The target was a rhodanese domain-containing protein from Candidatus Magasanikbacteria, possibly a single domain of it: MQSKDFTLIDVHIPEQFYIVGTDKFIPYNTIDQRLTDLPSDKNAKIILYCRSGSMSKIATQTLADLGYNNVYD

The starting binder was an antibody Fv: VH: EVQLVESGGGLVQPKGSLKLSCATSGFTFSSSIFHWVRQAPGKDLEWVARILYKAYDYATYYAASVKDRITISRDDSQSMLYLEMNSLRSEDTAMYYCVRLGYSPENPRSIFWGQGTTLTVSS VL: EIQMTQTTSSLSASLGDRVTISCRASQDIRNFLNWYQQQPDGAVKLLIYYTDVLQSGVPSRFSGSGSGTDYSLTITNLEQEDIATYFCQQTRSNPYTFGGGTKLEIK

Here is the predicted structure of the unmutated complex.
Amino acid sequence: MQSKDFTLIDVHIPEQFYIVGTDKFIPYNTIDQRLTDLPSDKNAKIILYCRSGSMSKIATQTLADLGYNNVYD
Amino acid sequence: EVQLVESGGGLVQPKGSLKLSCATSGFTFSSSIFHWVRQAPGKDLEWVARILYKAYDYATYYAASVKDRITISRDDSQSMLYLEMNSLRSEDTAMYYCVRLGYSPENPRSIFWGQGTTLTVSS
Amino acid sequence: EIQMTQTTSSLSASLGDRVTISCRASQDIRNFLNWYQQQPDGAVKLLIYYTDVLQSGVPSRFSGSGSGTDYSLTITNLEQEDIATYFCQQTRSNPYTFGGGTKLEIK
């Protein structure tokens, strides 16, 4: 059996069809307020995605500002 | 209107201490991240420190060049940011800017710089 | 710590020109790269973050690009108010280091 070593988050608004394996849906512009929905380990691998690219970039930078060290868009 | 006004700069002797202040208004202080950035005369901008807000345990981060001599702190009830500086050296002579990063659904990432306050460490 | 290099310290161009300002990191910064404009009076504003995300209120004639260790800021249709010094900054890891700046002058 395999376990996933990252958290996959859909940050797109309005809500879109998610990719198989998506763990959470968190709007990109609220992610700074969603500490309880994020991994407690600030070094945990987090992958953010959206349809157009801009929203995931903004959210990636937001999490980096907040001390998350292993974030990808 | 967003305002960040630095104060507390001035002339200080080497090995002295000083506390810079940044008075803020026009935004939600308690959900903002703050930085201090400085610029020595004729030199590059230098990031100094960062402080997070309450939900993130007020975590602080410092440049290695200033670690152990400088403390960033905040007072959410007064909407004030501080930079306490000890054991001052001539290389600490600079314009000091406070910088705010704010987050909201309407403006998911916004950044504002103050006008700066000048610290001069005499020889 | 990550060193940021802007090898061009000053640049002259004409109104209406297109200019590109380069910035190189000493190691991969995975697009965590900001561009700032500093006016002659010392005022600083953010132009671009995360390589190519344009800050609200910044004219679309500013754009960013790059990946890995090599990044650039492009300004098209240069205007008089673009006389400034342009700094890059990495936000990949502490300390968030700045480049040495590129002073833009318009003839």
């Amino acid at each position: 059996m395999q376990s996933k070593d990252f958290t996959l988050i859909d940050v797109h608004i309005p809500e879109q069809f998610y990719i198989v394996g998506t763990d959470k849906f968190i709007p990109y512009n609220t992610i700074d307020q969603r500490l309880t929905d994020l991994p407690s380990d600030k070094n945990a691998k987090i992958i953010l995605y959206c349809r157009s690219g801009s929203m995931s970039k903004i959210a990636t930078q937001t999490l980096a500002d907040l001390g998350y060290n292993n974030v990808y868009d | 209107e967003v305002q960040l006004v630095e104060s507390g700069g001035g002339l200080v002797q080497p090995k002295g201490s000083l506390k810079l202040s940044c008075a803020t208004s026009g935004f939600t202080f308690s959900s903002s991240i703050f930085h201090w950035v400085r610029q020595a005369p004729g030199k590059d901008l230098e990031w100094v420190a960062r402080i997070l807000y309450k939900a993130y345990d007020y975590a602080t981060y410092y440049a290695a060049s200033v670690k152990d001599r400088i403390t960033i702190s905040r007072d959410d009830s007064q909407s004030m940011l501080y930079l306490e500086m000890n054991s001052l050296r001539s290389e600490d002579t600079a314009m000091y800017y406070c910088v705010r990063l704010g987050y909201s659904p309407e403006n998911p990432r916004s950044i504002f710089w103050g006008q700066g306050t000048t610290l001069t460490v005499s020889s | 710590e990550i060193q940021m290099t802007q090898t061009t310290s000053s640049l002259s161009a004409s109104l209406g020109d297109r200019v590109t300002i380069s910035c190189r990191a000493s190691q991969d910064i995975r697009n965590f790269l900001n561009w700032y404009q500093q006016q002659p009076d010392g005022a600083v504003k953010l132009l671009i973050y995360y390589t190519d995300v344009l800050q609200s209120g910044v004219p679309s004639r500013f754009s960013g690009s790059g990946s890995g260790t090599d990044y650039s800021l492009t300004i098209t249709n240069l205007e008089q108010e673009d006389i400034a010094t342009y700094f890059c900054q990495q936000t990949r890891s502490n300390p968030y280091t700045f480049g040495g700046g590129t002073k833009l002058e318009i003839k």

The site spanned two helical stretches of the target, one around D32 and L35 and the other from K57 to L66, together with loop residues such as Y28, N29 and D73. Binder residues carry the prefix VH or VL and are numbered sequentially along each chain, while unprefixed residues belong to the target. Every structure here, and every gain, loss or tie, was calculated rather than measured. Each trial was compared with the parent sequence, meaning the best design up to that point.

The first trial combined VH Y103F and VH P108K, both in CDR-H3. The tyrosine had touched D32 and T62 and hydrogen-bonded to D65, while the proline had rested against Y28, N29 and I58. Predicted binding was essentially unchanged, and the parent sequence stayed. The phenylalanine exchanged D65 for contact with L66, and the lysine kept Y28 and I58 but not N29. Either both changes were mild or their effects cancelled.

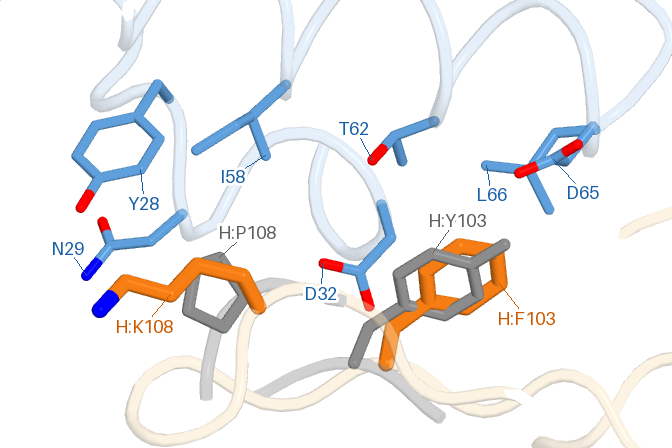
VH Y103F and VH P108K near Y28, N29, D32, I58, T62, D65 and L66, with old side chains gray, new ones orange and target residues blue. These views use one predicted model apiece and draw its polar contacts as dashes; the discussion ignores those that don't recur across predictions.

The second trial again removed the hydroxyl that bonded to D65, pairing VH Y103F with VH S32N at a CDR-H1 position with no stable target contact. The pair was predicted to boost binding and became the parent sequence. The phenylalanine lay against D32, T62 and L66, the asparagine made no lasting contact, and VH Y53 lost its hydrogen bond to the D32 backbone. A nonpolar ring may have suited the neighborhood of L66, but these contacts did not clearly explain the gain.

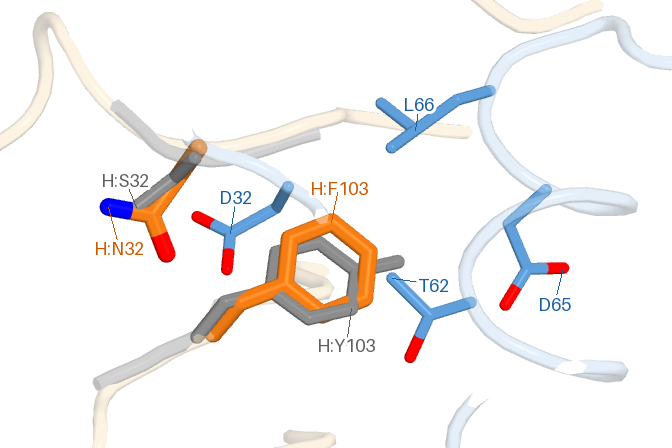
VH Y103F and VH S32N, shown with D32, T62, D65 and L66.

Next came VH P105I and VL Y50W. The proline's backbone had hydrogen-bonded to N29, and the CDR-L2 tyrosine had touched K57 and T60 and hydrogen-bonded to D73. Predicted binding was weaker. The isoleucine preserved the backbone bond and added packing on N29, whereas the tryptophan lay against K57 and Q61, leaving T60 and D73. Losing the hydroxyl that reached D73 was a plausible cause.

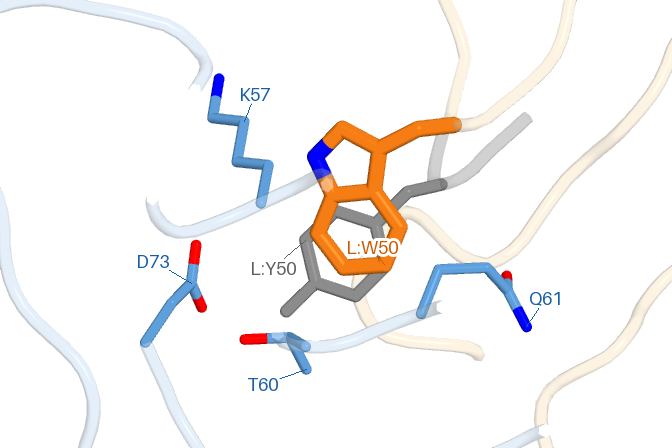
VL Y50W beside K57, T60, Q61 and D73.

The fourth trial introduced VH A55L, VH N107K and VH R109Y. The CDR-H2 alanine had only grazed L35, the asparagine had no steady partner, and the CDR-H3 arginine had touched Q61 and formed a salt bridge with D65. This design was expected to be a stronger binder, and all three changes were carried forward. The leucine reached Q33 and L35, while the lysine stayed out of regular contact. The tyrosine packed along Q61, T62 and D65 and hydrogen-bonded to D65. Elsewhere, VL Y96 also bonded to D65, VH Y53 regained the D32 backbone, and VH F103 left L66. Broader packing on both helices probably outweighed the lost salt bridge, although no single change could be credited.

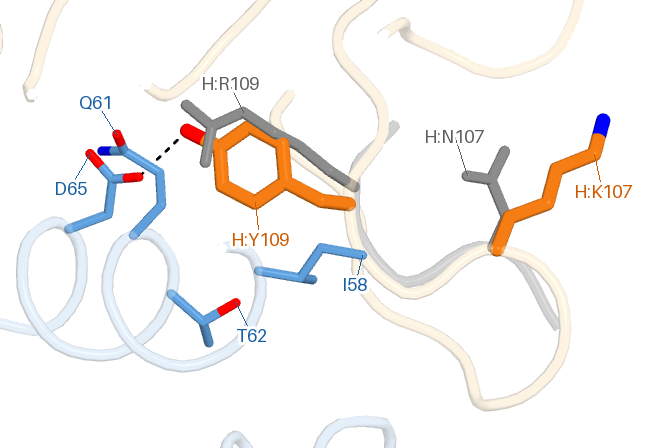
VH R109Y and VH N107K, with I58, Q61, T62 and D65.

VH L55W and VH P108H then replaced the leucine lying on Q33 and L35 and the proline lying on Y28, N29 and I58. Together they were predicted to diminish binding. The tryptophan touched only Q33, and the histidine only Y28, to which it hydrogen-bonded. The larger rings seemed to fit less well, giving up the nonpolar surfaces of L35 and I58.

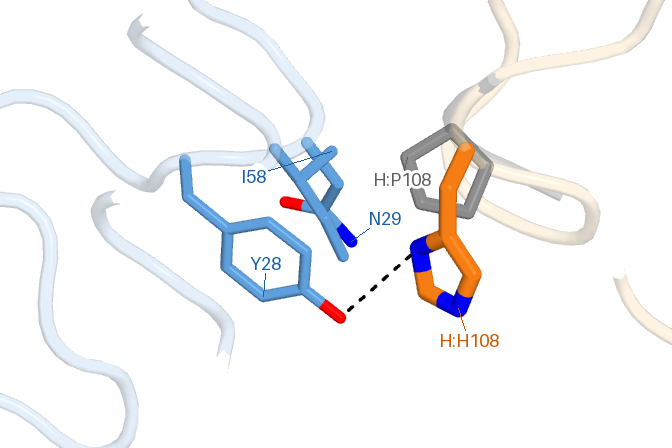
VH P108H near Y28, N29 and I58.

In the sixth trial, VH L101V and VL Y96H altered two neighbors of D65, a leucine that packed against it and a CDR-L3 tyrosine that hydrogen-bonded to it. Predicted binding held about level, so the parent sequence was retained. The shorter valine scarcely reached D65, and the histidine had no steady contact. Both original interactions appeared dispensable, perhaps because D65 had other partners.

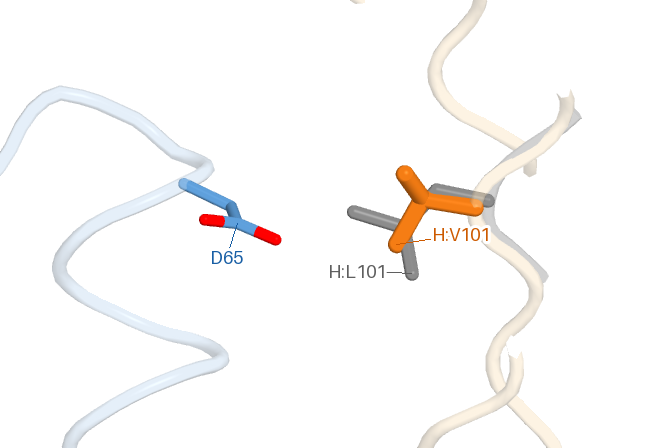
VH L101V next to D65.

The seventh trial made VH Y53H and VH F103P. The tyrosine had bonded to the D32 backbone and touched L66, and the phenylalanine had covered D32 and T62. Predicted binding was much weaker. The histidine only brushed its partners, the proline lost steady contact, and the bonds from VH Y56 to D32 and VH P105 to N29 disappeared. Smaller side chains probably left this patch poorly covered, and proline may also have distorted CDR-H3.

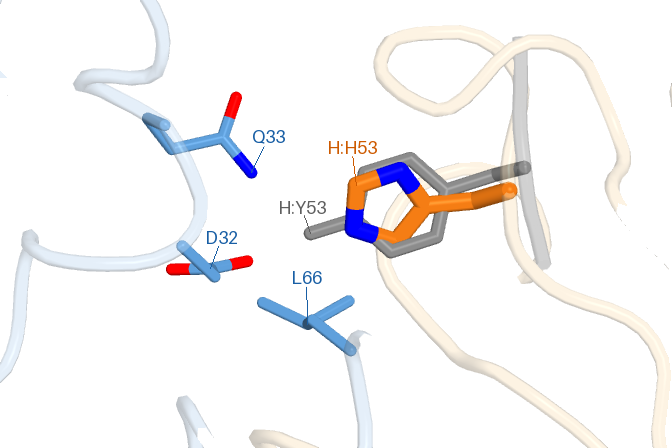
VH Y53H with D32, Q33 and L66.

VH P105N, VL F32V and VL T91L followed. In the parent sequence, the proline's backbone bonded to N29, the CDR-L1 phenylalanine lay across T60, Q61 and A64, and the CDR-L3 threonine hydrogen-bonded to Q61. The variant was expected to be a far weaker binder. No reliable bound arrangement emerged, so new contacts could not be assigned. Removing both a broad ring and a polar partner from around Q61 may have contributed.

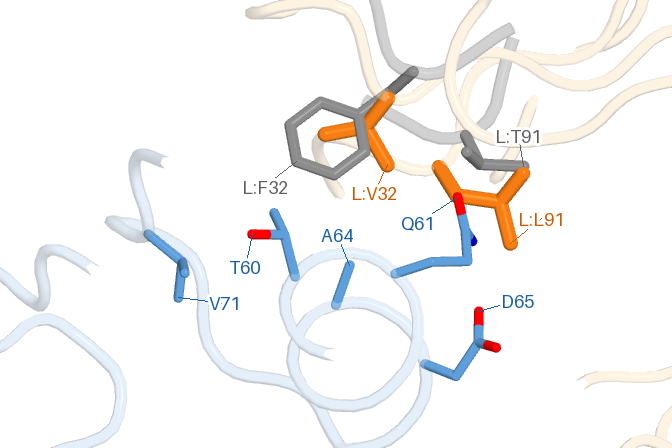
VL F32V and VL T91L, shown with T60, Q61, A64, D65 and V71.

The ninth trial put leucine in place of two aromatic residues through VH Y56L and VH F103L. The CDR-H2 tyrosine had bonded to the D32 backbone and packed on L35 and L66, and the phenylalanine had touched D32 and T62. Predicted binding hardly moved, and neither change was kept. VH L56 retained L35 and L66 without the hydrogen bond, while VH L103 retained D32. Nonpolar bulk apparently sufficed at these positions.

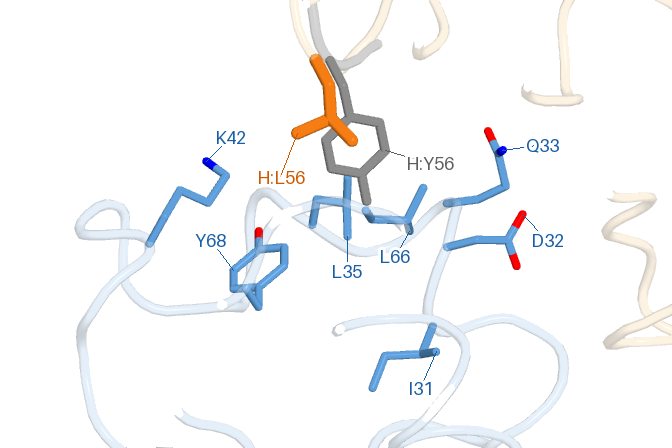
VH Y56L among I31, D32, Q33, L35, K42, L66 and Y68.

The tenth trial, VH Y56F with VH Y109W, changed the tyrosine bonded to the D32 backbone and the one lying along Q61, T62 and D65. It was predicted to diminish binding sharply. VH F56 kept the same packing that leucine had, but VH W109 touched I58 instead of the tyrosine's partners. VH P105 and VH P108 both lost N29. Since the hydroxyl at VH 56 had seemed expendable, a rearrangement of CDR-H3 around the bulky tryptophan was the likelier cause.

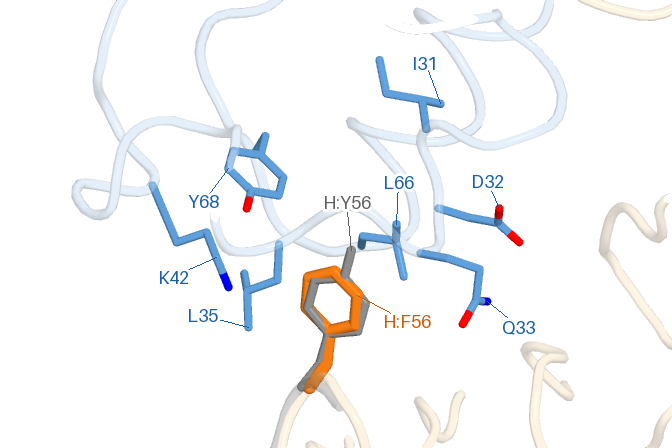
VH Y56F with I31, D32, Q33, L35, K42, L66 and Y68.

The next combination was VH R50K, VH Y109L and VL Y50H. The CDR-H2 arginine had bonded to the D65 backbone, VH Y109 to D65, and VL Y50 to D73. Predicted binding was far weaker. The lysine preserved its bond, but the leucine touched only Q61, and the histidine traded T60 and D73 for a hydrogen bond to Q61. VL Y96 also let go of D65. Neither tyrosine's replacement could reach the aspartate, which probably explained much of the decline.

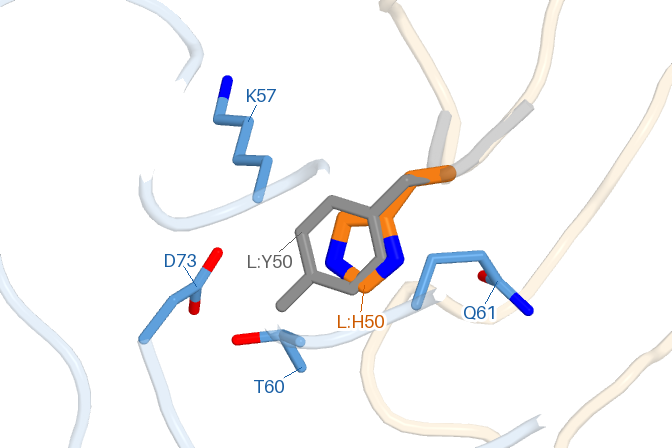
VL Y50H near K57, T60, Q61 and D73.

In the twelfth trial, VH R50S and VH Y56F replaced residues bonded to the backbones of D65 and D32, respectively. A much weaker binder was expected from this pair. The serine made no steady contact, while the phenylalanine still lay on L35 and L66. Given the earlier tolerance of VH Y56L, suspicion fell mainly on serine being too short to reach D65.

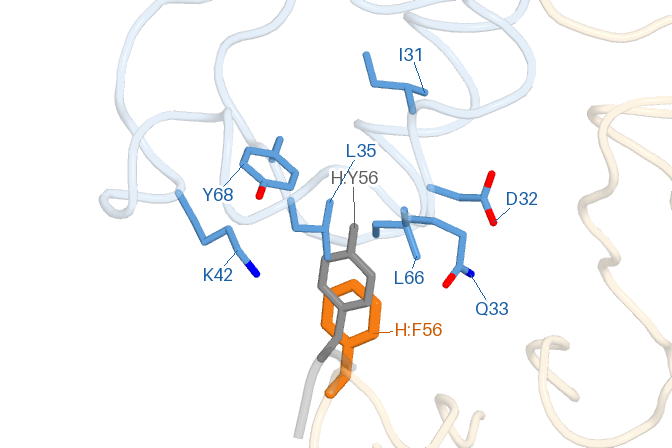
VH Y56F alongside D32, L35, L66 and neighboring target residues.

VH L52F and VL Y49W enlarged a CDR-H2 leucine touching L66 and a framework tyrosine touching I58 and Q61. Predicted binding became substantially weaker. Both rings kept those partners, and the tryptophan added K57. However, VH R50 lost the D65 backbone, and VH P105 and VH P108 lost N29. The extra bulk may have shifted the Fv enough to break interactions elsewhere.

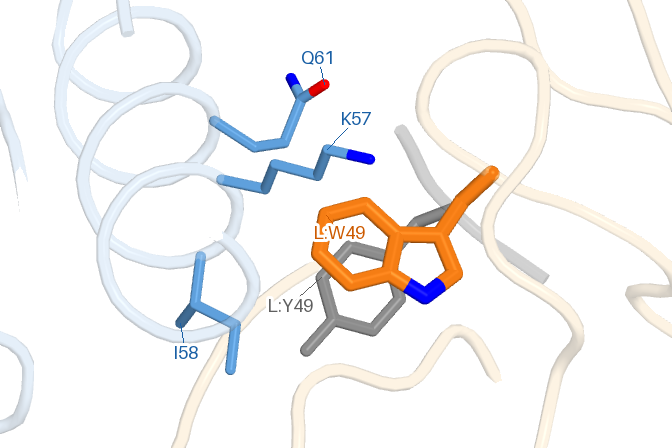
VL Y49W beside K57, I58 and Q61.

The fourteenth trial joined VH I33N, VH P105N and VL F32L. The CDR-H1 isoleucine had packed on D65 and L66, the proline had bonded to N29 through its backbone, and the phenylalanine had covered T60, Q61 and A64. These changes were predicted to diminish binding greatly, and the modelled complex was too uncertain to yield contacts. As in the eighth trial, VH P105N accompanied loss of the VL F32 ring, so their effects could not be separated.

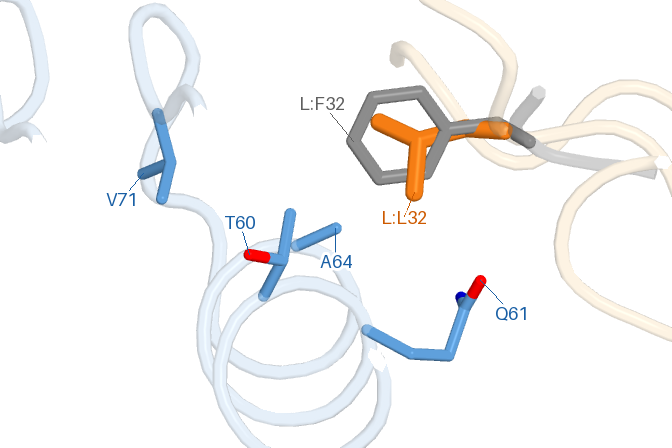
VL F32L with T60, Q61, A64 and V71.

VH Y109E, VL Y49H and VL V53I came next. They altered the tyrosine bonded to D65, the tyrosine on I58 and Q61, and a CDR-L2 valine on K57 and I58. Predicted binding was very much weaker. The glutamate hydrogen-bonded to T62 but placed a negative charge close to D65. The histidine barely reached its partners, while the isoleucine kept the valine's contacts. Charge repulsion and thinner packing were the likely costs.

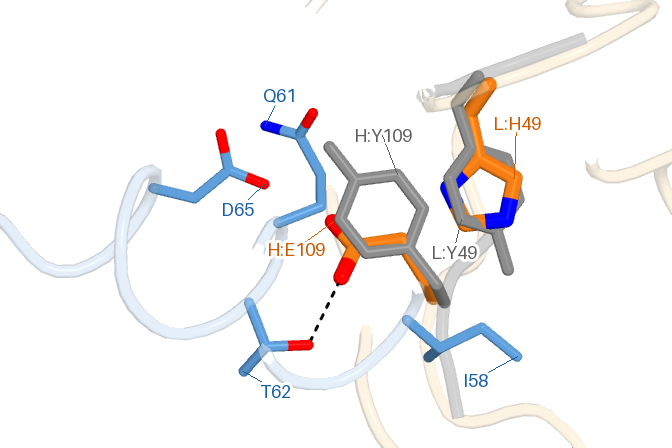
VH Y109E and VL Y49H near I58, Q61, T62 and D65.

The sixteenth trial restored starting residues through VH L55A, VH F103Y and VH Y109R, replacing side chains that touched Q33 and L35, D32 and T62, and Q61, T62 and D65, respectively. The result was expected to be a weaker binder. VH Y103 recovered its hydrogen bond to D65 and VH R109 its salt bridge, but the alanine only skimmed L35. Hydrogen bonds from VH R50, VL T91 and VL Y96 were lost. Because VH N32 and VH K107 remained, the earlier gains appeared to depend at least partly on the reverted positions.

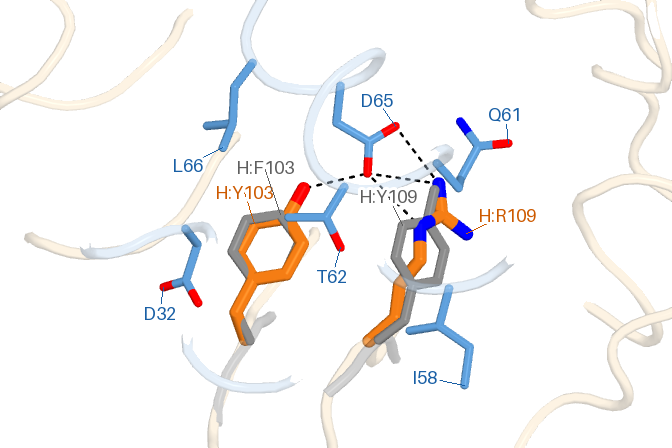
VH F103Y and VH Y109R with D32, I58, Q61, T62, D65 and L66.

Another trial combined VH I33P, VH Y56H and VL T91L. The isoleucine had touched D65 and L66, the tyrosine D32, L35 and L66, and the threonine had bonded to Q61. Predicted binding was dramatically weaker. The proline and leucine made only glancing contact, and the histidine bonded to K42 and kept L66 but left D32 and L35. Reduced nonpolar cover, together with loss of the Q61 bond, probably outweighed the new interaction.

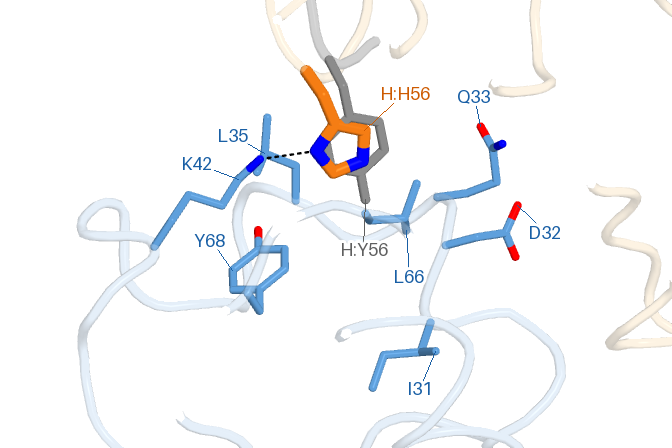
VH Y56H among D32, L35, K42, L66 and nearby target residues.

The eighteenth trial paired VH P108Q with VL D52V, replacing the proline on Y28, N29 and I58 and a CDR-L2 aspartate salt-bridged to K57. The pair was predicted to diminish binding severely. The glutamine made no steady contact, and VH P105 lost its bond to N29. The valine touched K57 but could not complement its charge. Both losses may have mattered, although the earlier tolerance of VH P108K suggested that proline itself was not required.

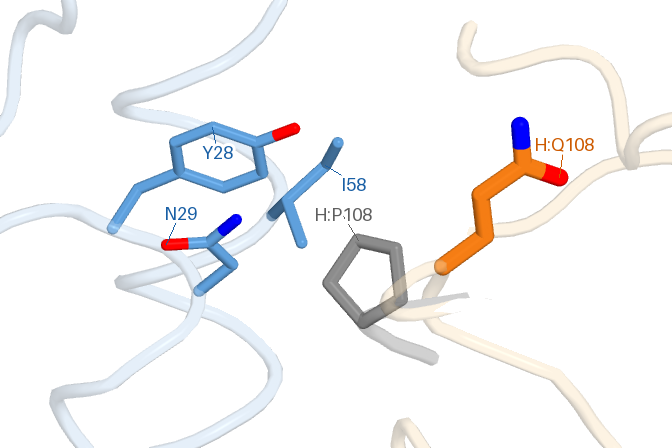
VH P108Q near Y28, N29 and I58.

The best design overall came from the fourth trial. It carried VH S32N, A55L, Y103F, N107K and R109Y with VL unchanged, had a confidently modelled interface, and was expected to be a stronger binder than the starting Fv.

Its sequence was: VH: EVQLVESGGGLVQPKGSLKLSCATSGFTFSSNIFHWVRQAPGKDLEWVARILYKLYDYATYYAASVKDRITISRDDSQSMLYLEMNSLRSEDTAMYYCVRLGFSPEKPYSIFWGQGTTLTVSS VL: EIQMTQTTSSLSASLGDRVTISCRASQDIRNFLNWYQQQPDGAVKLLIYYTDVLQSGVPSRFSGSGSGTDYSLTITNLEQEDIATYFCQQTRSNPYTFGGGTKLEIK

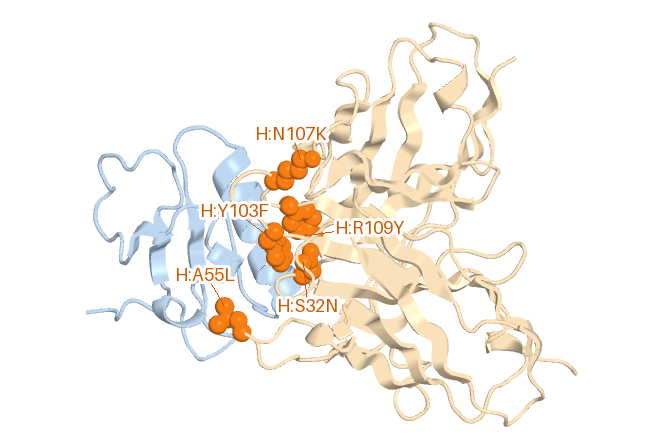
The whole final complex, with the target pale blue, the binder pale orange and side chains that differ from the start as orange spheres.

The predictions favored a binder that covered the K57 to L66 helix while supplying polar partners of the right reach. Around D65, that meant tyrosine at VH 109 and a long hydrogen-bond donor such as arginine at VH 50. The L35 and L66 patch suited nonpolar bulk from VH I33, L52, L55 and either tyrosine or leucine at VH 56. Near D32, VH Y53 and phenylalanine or leucine at VH 103 served, while VH P105 and P108 held CDR-H3 against N29 and I58. On the light chain, the preferred set was aromatic VL F32 and Y49 against the helix, VL T91 bonded to Q61, VL Y50 reaching D73, and acidic VL D52 opposite K57.

Because changes were always made together, these preferences remained inferences. The predictions argued against negative charge beside D65, oversized rings at already packed positions, and replacements too short or too polar to preserve the existing contacts.